The target, the fungal mitochondrial genome maintenance protein MGM101: MHHINLFYGLLYLPEIKYRRILNKAFGPGGWGLAPRGEHTISPKNVSREYALICRGRFVSQARGEQDFFDVSGLPTASEGCKSNALMRCCKDLGIASELWDPTFIRKFKKKYCVEVWAEHVTTKKKKKLWRKKDDVLEYPYKEN

The starting design, a 75-residue minibinder: QSFLSSSESRRIKQEWLAKNADKFKKFLKENRGIEDPSEDKLLIIFYIFLEILSEDQLVEALGADREVVRFLISN

A model of the two together, with the target as the first chain:
Amino acid sequence: MHHINLFYGLLYLPEIKYRRILNKAFGPGGWGLAPRGEHTISPKNVSREYALICRGRFVSQARGEQDFFDVSGLPTASEGCKSNALMRCCKDLGIASELWDPTFIRKFKKKYCVEVWAEHVTTKKKKKLWRKKDDVLEYPYKEN
Amino acid sequence: QSFLSSSESRRIKQEWLAKNADKFKKFLKENRGIEDPSEDKLLIIFYIFLEILSEDQLVEALGADREVVRFLISN
């Protein structure tokens, strides 16, 4: 639980954690994402199919996608697309699917989290934020 | 406690998982609806669990003593 982040009331496992996990499991160079076709580019979105290959074997496949604002952002969005595909390949394994399941998120929040009133320390704006019961809000928010 | 190299840590964890896979697969089927994962999928799930679950949750998921869980997390 201490490695699961709350962000705007959502649970997620950061992409860097998936890469770290795969490096630990298979070693550096023991896994990779192989493109399964060309990029599909629309006016504000790029997507591409990727396969997760571990120890030379196909494990999972998913289409990653990333929005971009204008064409100058397309190279960065292409990298985000690959990162998105990795997370979706791991979701397809059923491992982190609970992190995106609304029912699981509600149960997790009820069991381990509290909703608290928070104030932005600079703007003084107030809103309700979720935090884990054994945690404190991150800057710039403080609990009232 | 001796520092383990990355390859030694990986070997020991893979060997432990191989000996204890039946209990872990049963937990995954009953609690996550994951049936008959391949070796590679099981290994990925195992490492994700070691990364994100608490000791208490790992004792339940792996069917292992707390001291074994602490060893797996620390190495």

The site on the target combined a hydrophobic patch (Y18, I21, L22, A25, F26, V59, L93, I95) with basic residues on either side: K17, R20 and K24 on one, R55 and R57 on the other. The binder laid its second helix across this surface, while R10 and Q14 of its first helix hydrogen-bonded to the target backbone at K24 and A25. Every structure and binding effect described here was predicted by computation, not measured.

The first design combined I48->P and E51->T in the binder's second helix. I48 had rested on the target's Y18, I21 and I95, and E51 had touched I21 and formed salt bridges with K17, R20 and K24. The predicted effect on binding, judged against the starting design, was a large reduction. No reliable binding geometry emerged. Proline interrupts a helix's backbone hydrogen bonds and threonine cannot form salt bridges, so either edit could have been responsible.

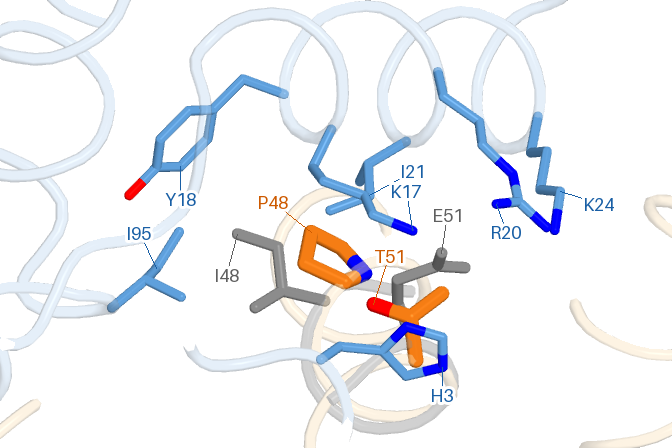
I48->P and E51->T laid onto the earlier pose near target K17, I21, K24 and I95, with old side chains gray, new ones orange and target residues blue. These views use one predicted model apiece and draw its polar contacts as dashes; some don't hold up in repeat predictions, and the text doesn't count them.

Next came K41->E, at a second-helix lysine that lay against the target's V59 and L93. The variant was predicted to perform worse than the running best, still the starting design. E41 kept only L93, and the binder's I34 lost target G94. Lysine's long hydrocarbon stem probably suited this nonpolar spot better than a shorter acid did.

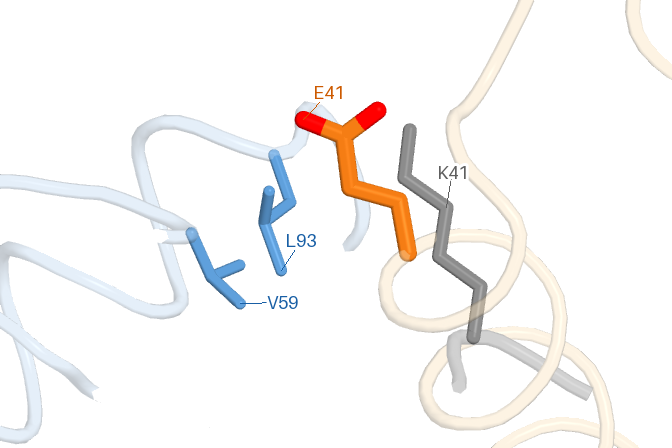
K41->E beside target V59 and L93.

L43->I altered a second-helix leucine touching the target's A25 and F26. Predicted binding surpassed that of the running best, and the edit was kept. I43 touched only F26, but the binder resettled and its E39 gained salt bridges to target R55 and R57. The benefit may have come from that repositioning.

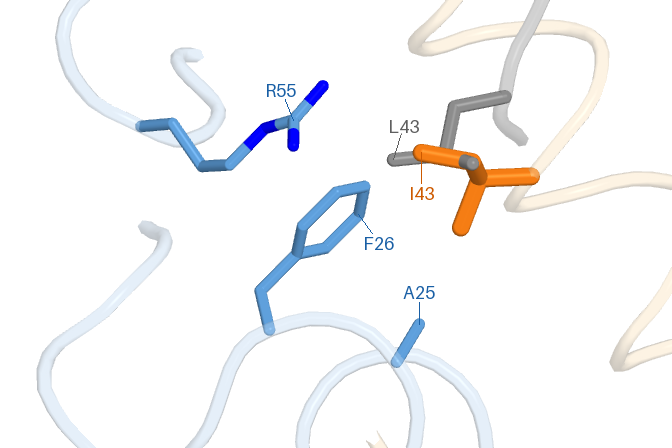
L43->I with target A25, F26 and R55.

E51->W replaced the glutamate that paired with the target's K17, R20 and K24 and lay against K17 and I21. The computed effect on binding was a reduction. The binder moved, and W51 touched only K17. An uncharged ring apparently could not make up for the lost salt bridges.

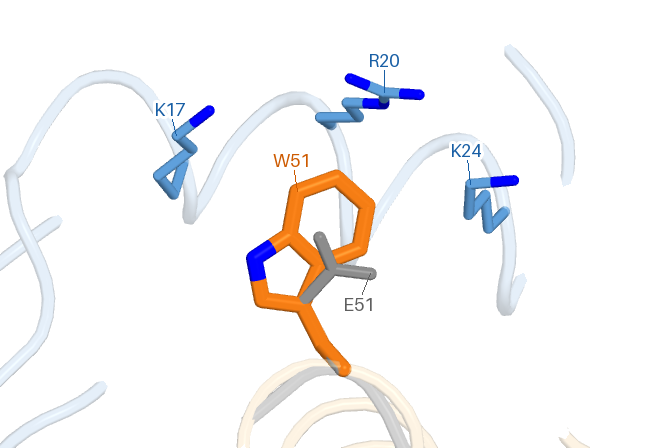
E51->W near target K17, R20 and K24, with the old binder laid onto the new pose.

The following design paired Q14->V with I43->Q. Q14 had hydrogen-bonded to the backbone of target A25, and I43 had leaned on F26. The variant was predicted to perform far worse than the running best, and it could not be placed with confidence. Valine's side chain cannot hydrogen-bond, and glutamine is a polar partner for an aromatic ring, but the two likely costs could not be separated.

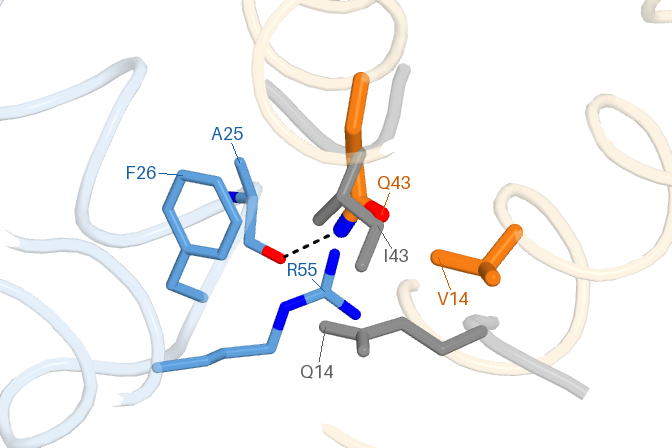
Q14->V and I43->Q near target A25, F26 and R55.

Q14->E, K41->E and Q57->E were made together. Q14 had bonded to the target's A25 backbone and K41 had touched V59 and L93, while Q57, in the binder's third helix, had no lasting contact. Modelled binding trailed that of the running best by a wide margin, with no dependable arrangement found. K41->E had already been unfavorable alone, and glutamate at 14 may have added to the cost, since it cannot normally donate a hydrogen bond to a backbone carbonyl.

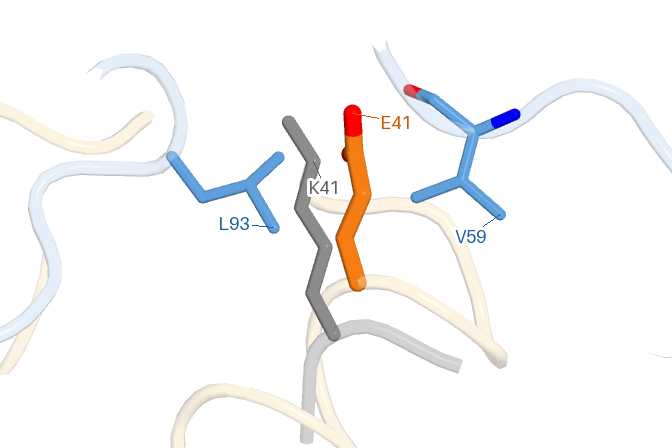
K41->E beside target V59 and L93.

I52->L changed a residue late in the second helix, which in the running best touched the target's L13. The predicted effect on binding was roughly neutral, and the edit was not kept. The binder moved and L52 met target L10 instead, plausibly trading one hydrophobic contact for a similar one.

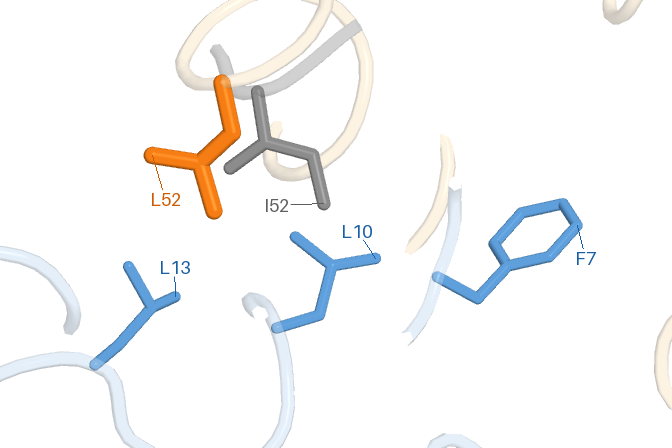
I52->L with target F7, L10 and L13.

Another design combined Y47->E, I48->F and Q57->N. Y47 had covered the target's K24 and A25, I48 had sat on I21 and I95, and Q57 had no regular partner. The variant was predicted to perform far worse than the running best. No trustworthy complex was obtained, so contacts could not reveal the cause. Losing the ring at 47 was one candidate, but no edit was isolated.

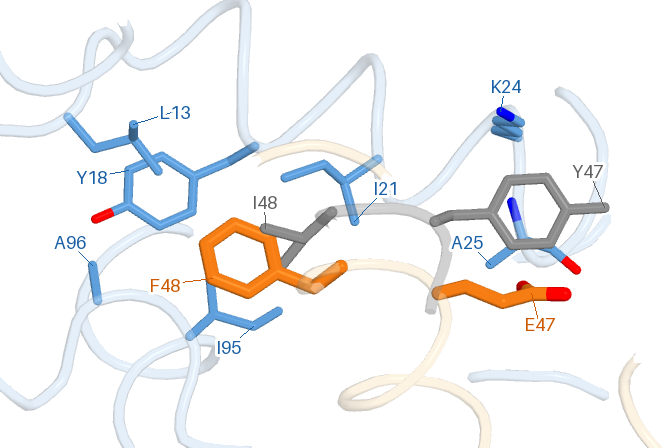
Y47->E and I48->F near target I21, K24, A25 and I95.

K41->Y put a ring in place of the lysine lying on the target's V59 and L93. Computed binding trailed that of the running best. Y41 touched L93 and hydrogen-bonded to its backbone, but lost V59, and the binder changed position. In this setting, the new bond seemingly did not repay those changes.

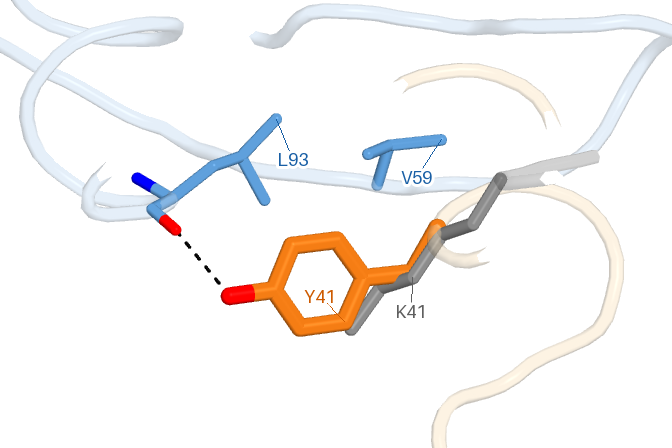
K41->Y beside target V59 and L93.

E39->D and Y47->F came as a pair, both in the second helix. E39 had formed salt bridges with the target's R55 and R57, and Y47 had rested on K24 and A25. The predicted effect on binding was about neutral, and neither edit was carried forward. F47 kept both contacts, suggesting that the hydroxyl was dispensable. The shorter D39 only grazed R55, so those salt bridges may have mattered less than they first appeared to.

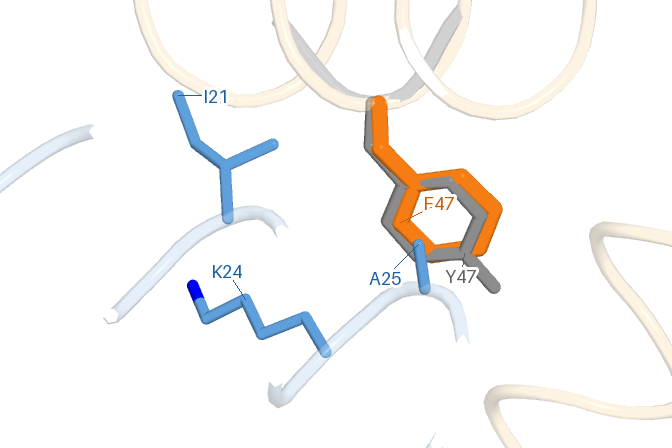
Y47->F near target I21, K24 and A25, with the old binder laid onto the new pose.

I48->F was then combined with D65->P. I48 had touched the target's I21 and I95, while D65 sat in a binder loop with no steady partner. The variant was predicted to perform better than the running best, and both edits were kept. F48 retained I21 and I95 and also reached L13, Y18 and C90, while P65 stayed clear of the target. As the binder resettled, its R32 paired with target E98 and its I44 reached V59. Binder E51 lost its salt bridges to K17 and R20 but hydrogen-bonded to H3. The larger ring probably filled the hydrophobic patch better, although proline may have helped by stiffening the loop.

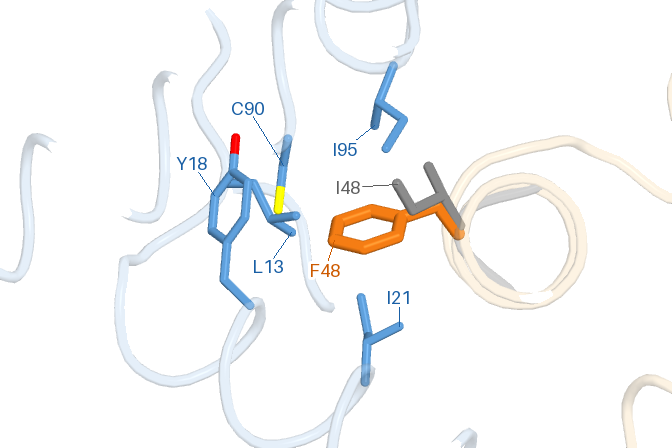
I48->F among target L13, Y18, I21, C90 and I95, with the old binder laid onto the new pose.

The next design joined D40->N, K41->Y and Q57->E. D40, in the second helix, had formed salt bridges with the target's R55 and R57, K41 had touched V59 and L93, and Q57 had brushed F104. Predicted binding surpassed that of the running best, and all three edits were carried forward. N40 lay against target C54 and hydrogen-bonded to its backbone, Y41 did the same with L93, and E57 still only brushed F104. Binder R32 gained a bond to target S97 and I52 reached A96, while a few contacts lapsed, including E51's bond to H3. The backbone bonds may have seated the helix better, but Y41 had been unfavorable alone, so any benefit from it seemed to depend on context.

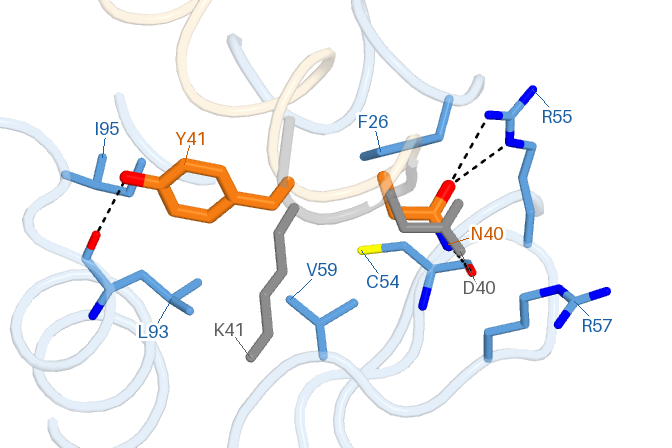
D40->N and K41->Y near target C54, R55, R57, V59 and L93.

E39->D, N40->Y and E57->M followed. E39 had by now only grazed the target's R55, N40 had bonded to C54, and E57 had skimmed F104. The computed effect on binding, judged against the running best, was a reduction. D39 had no steady partner, Y40 lay against R55 and R57, and M57 met F104 and K107. Losing the C54 bond may have outweighed these new contacts, though the edits were not separated.

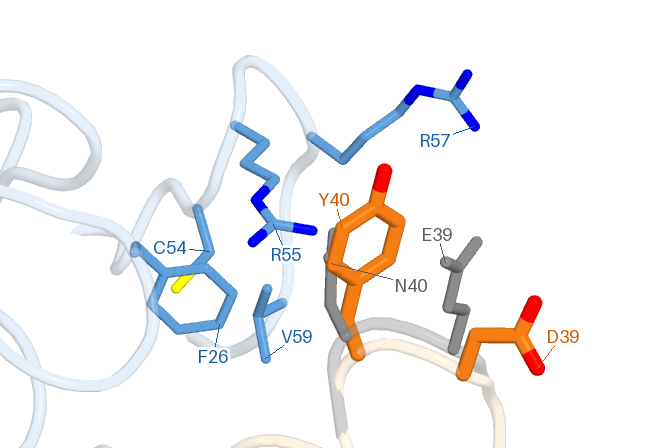
N40->Y and E39->D near target C54, R55 and R57.

I52->P replaced an isoleucine that now rested on the target's A96 and F104. The variant was predicted to perform far worse than the running best and yielded no credible bound structure. Since leucine had been tolerated here earlier, proline probably distorted the end of the helix as well as removing hydrophobic bulk.

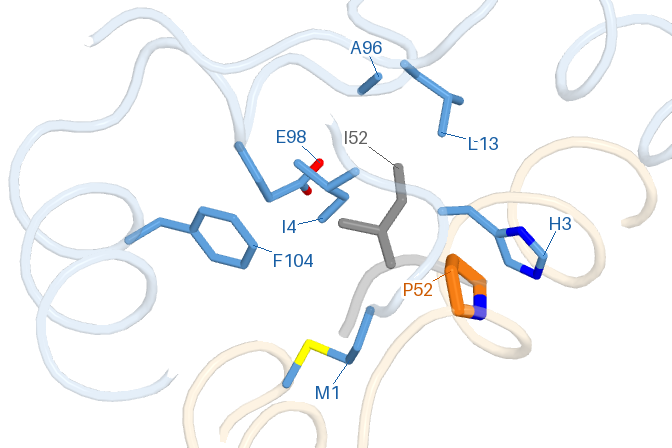
I52->P laid onto the earlier pose near target A96, E98 and F104.

N40->D returned the starting aspartate to the position that touched and hydrogen-bonded to target C54. Modelled binding trailed that of the running best. D40 recovered the salt bridges to R55 and R57 but lost C54, and binder I52 left target F104. This single edit isolated asparagine's advantage in this background. Its amide can donate a hydrogen bond to the backbone, which apparently counted for more than pairing with the arginines.

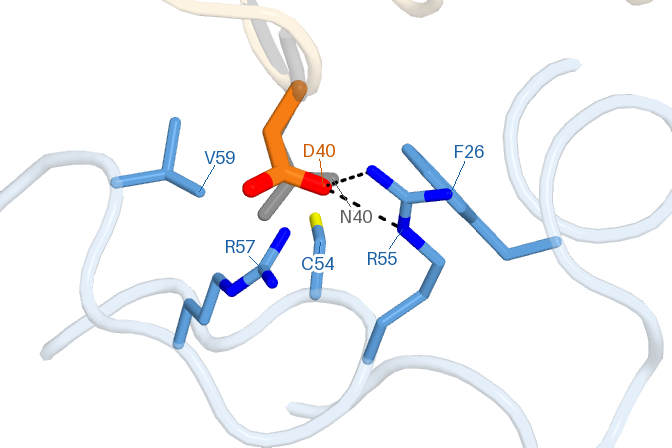
N40->D near target C54, R55 and R57.

E57->V changed the third-helix glutamate that only skimmed the target's F104. The predicted effect on binding was a reduction. V57 had no lasting contact, and the binder's I45, F49 and I52 lost target I95, E98 and F104 respectively, although E51 gained H3. The faint contact at 57 hardly explained this. Valine is a poor helix former and may have unsettled the binder locally.

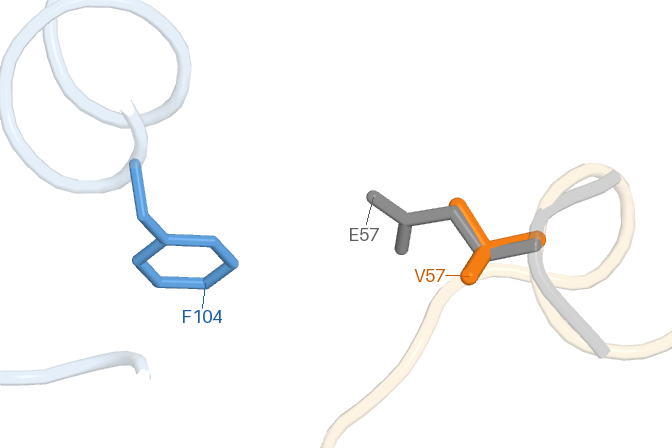
E57->V beside target F104.

N40->Y was also tried with I45->V. N40 had held the backbone of target C54, and I45, in the second helix, had rested on I95. The variant was predicted to perform far worse than the running best. Y40 lay against F26, R55 and R57 without the C54 bond, V45 scarcely reached I95, and binder I52 lost target F104. The drop exceeded that of the earlier Y40 design, hinting that the shorter side chain at 45 added a cost.

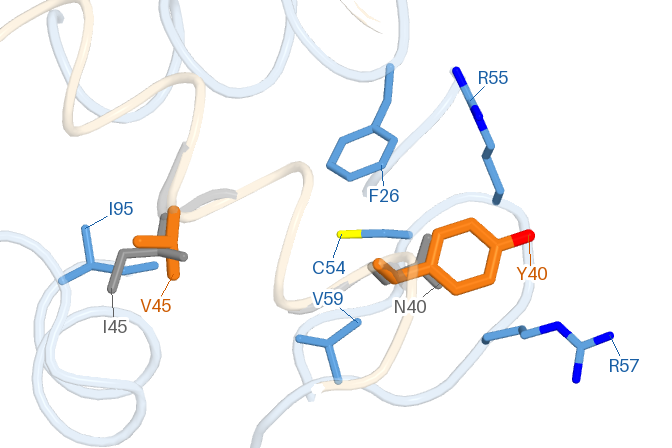
N40->Y and I45->V near target F26, C54, R55, R57 and I95.

N40->D was paired with F48->M. N40 had bonded to the target's C54, and F48 had nestled among L13, Y18, I21 and I95. Computed binding fell far behind that of the running best. D40 again turned to R55 and R57, while M48 kept only I21 and I95. The binder moved, its E51 regaining target R20 but its R32, I45 and I52 losing S97, I95 and A96 respectively. N40->D alone had cost less, so losing the ring probably deepened the decline.

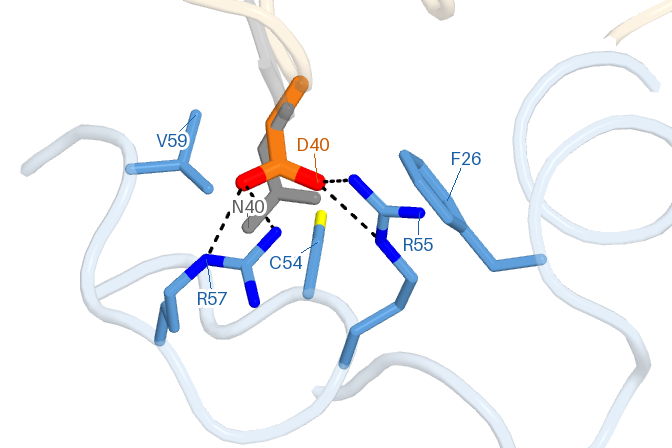
N40->D near target C54, R55 and R57.

N40->E, Y41->E and F48->I were applied together. N40 and Y41 had bonded to the target backbone at C54 and L93, and F48 had touched L13, Y18, I21 and I95. The predicted effect on binding was a large reduction. The binder adopted a different orientation, with E40 on target L13, E41 on I21, and I48 against F26, C54, V59 and L93. Removing both hydrogen-bond donors and the ring probably left too little to hold the earlier arrangement.

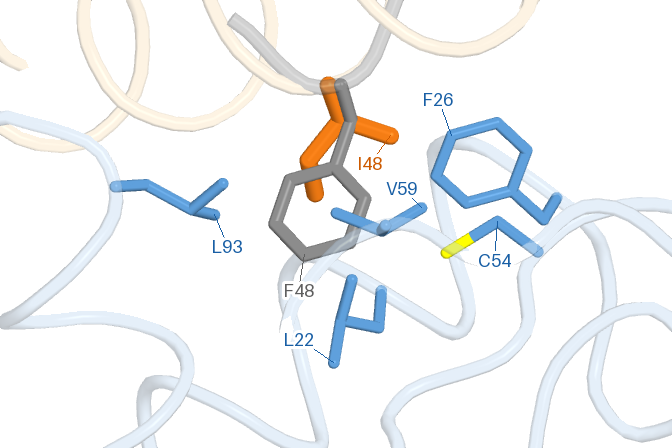
F48->I near target F26, C54, V59 and L93, with the old binder laid onto the new pose.

The best design overall carried D40->N, K41->Y, L43->I, I48->F, Q57->E and D65->P. It was predicted to bind far better than the starting design, with a confidently modelled interface.

Its sequence: QSFLSSSESRRIKQEWLAKNADKFKKFLKENRGIEDPSENYLIIIFYFFLEILSEDELVEALGAPREVVRFLISN

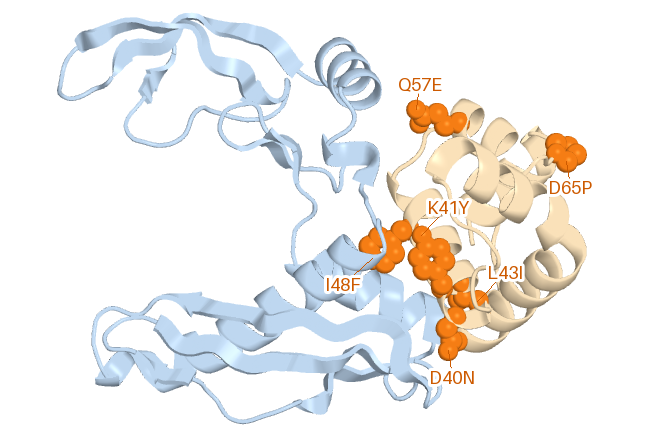
The final complex, with the target pale blue, the binder pale orange and side chains that differ from the start as orange spheres.

The predictions favored a binder whose second helix covered the target's hydrophobic patch closely. That meant phenylalanine at binder position 48, reaching L13, Y18, I21 and I95, with isoleucines at 43, 44 and 45 against L22, F26 and I95. Position 47 accepted tyrosine or phenylalanine over K24 and A25. Position 52 suited an aliphatic side chain, which in the final design met A96 and F104, with binder F49 and L53 extending the contact over target E98 and F104.

Around this core, the predictions favored hydrogen bonds to the target backbone: asparagine at 40 to C54, and R10 and Q14 to the stretch from N23 to A25. Tyrosine at 41 bonded to L93 but was favored only in combination with other edits. Charges fitted at the rim, with binder E51 facing target K17 and K24, and binder R32 facing S97 and E98. Glutamate at 57 was preferred to valine despite its faint contact.

The predictions disfavored proline in the second helix, glutamate at 41, tryptophan at 51 and, once F48 and Y41 were present, an acid at 40, even though aspartate there paired with the target's arginines. Designs that shrank the side chains at 45 or 48, made 43 or 47 strongly polar, or replaced Q14 also fared poorly, although each of those edits came with others.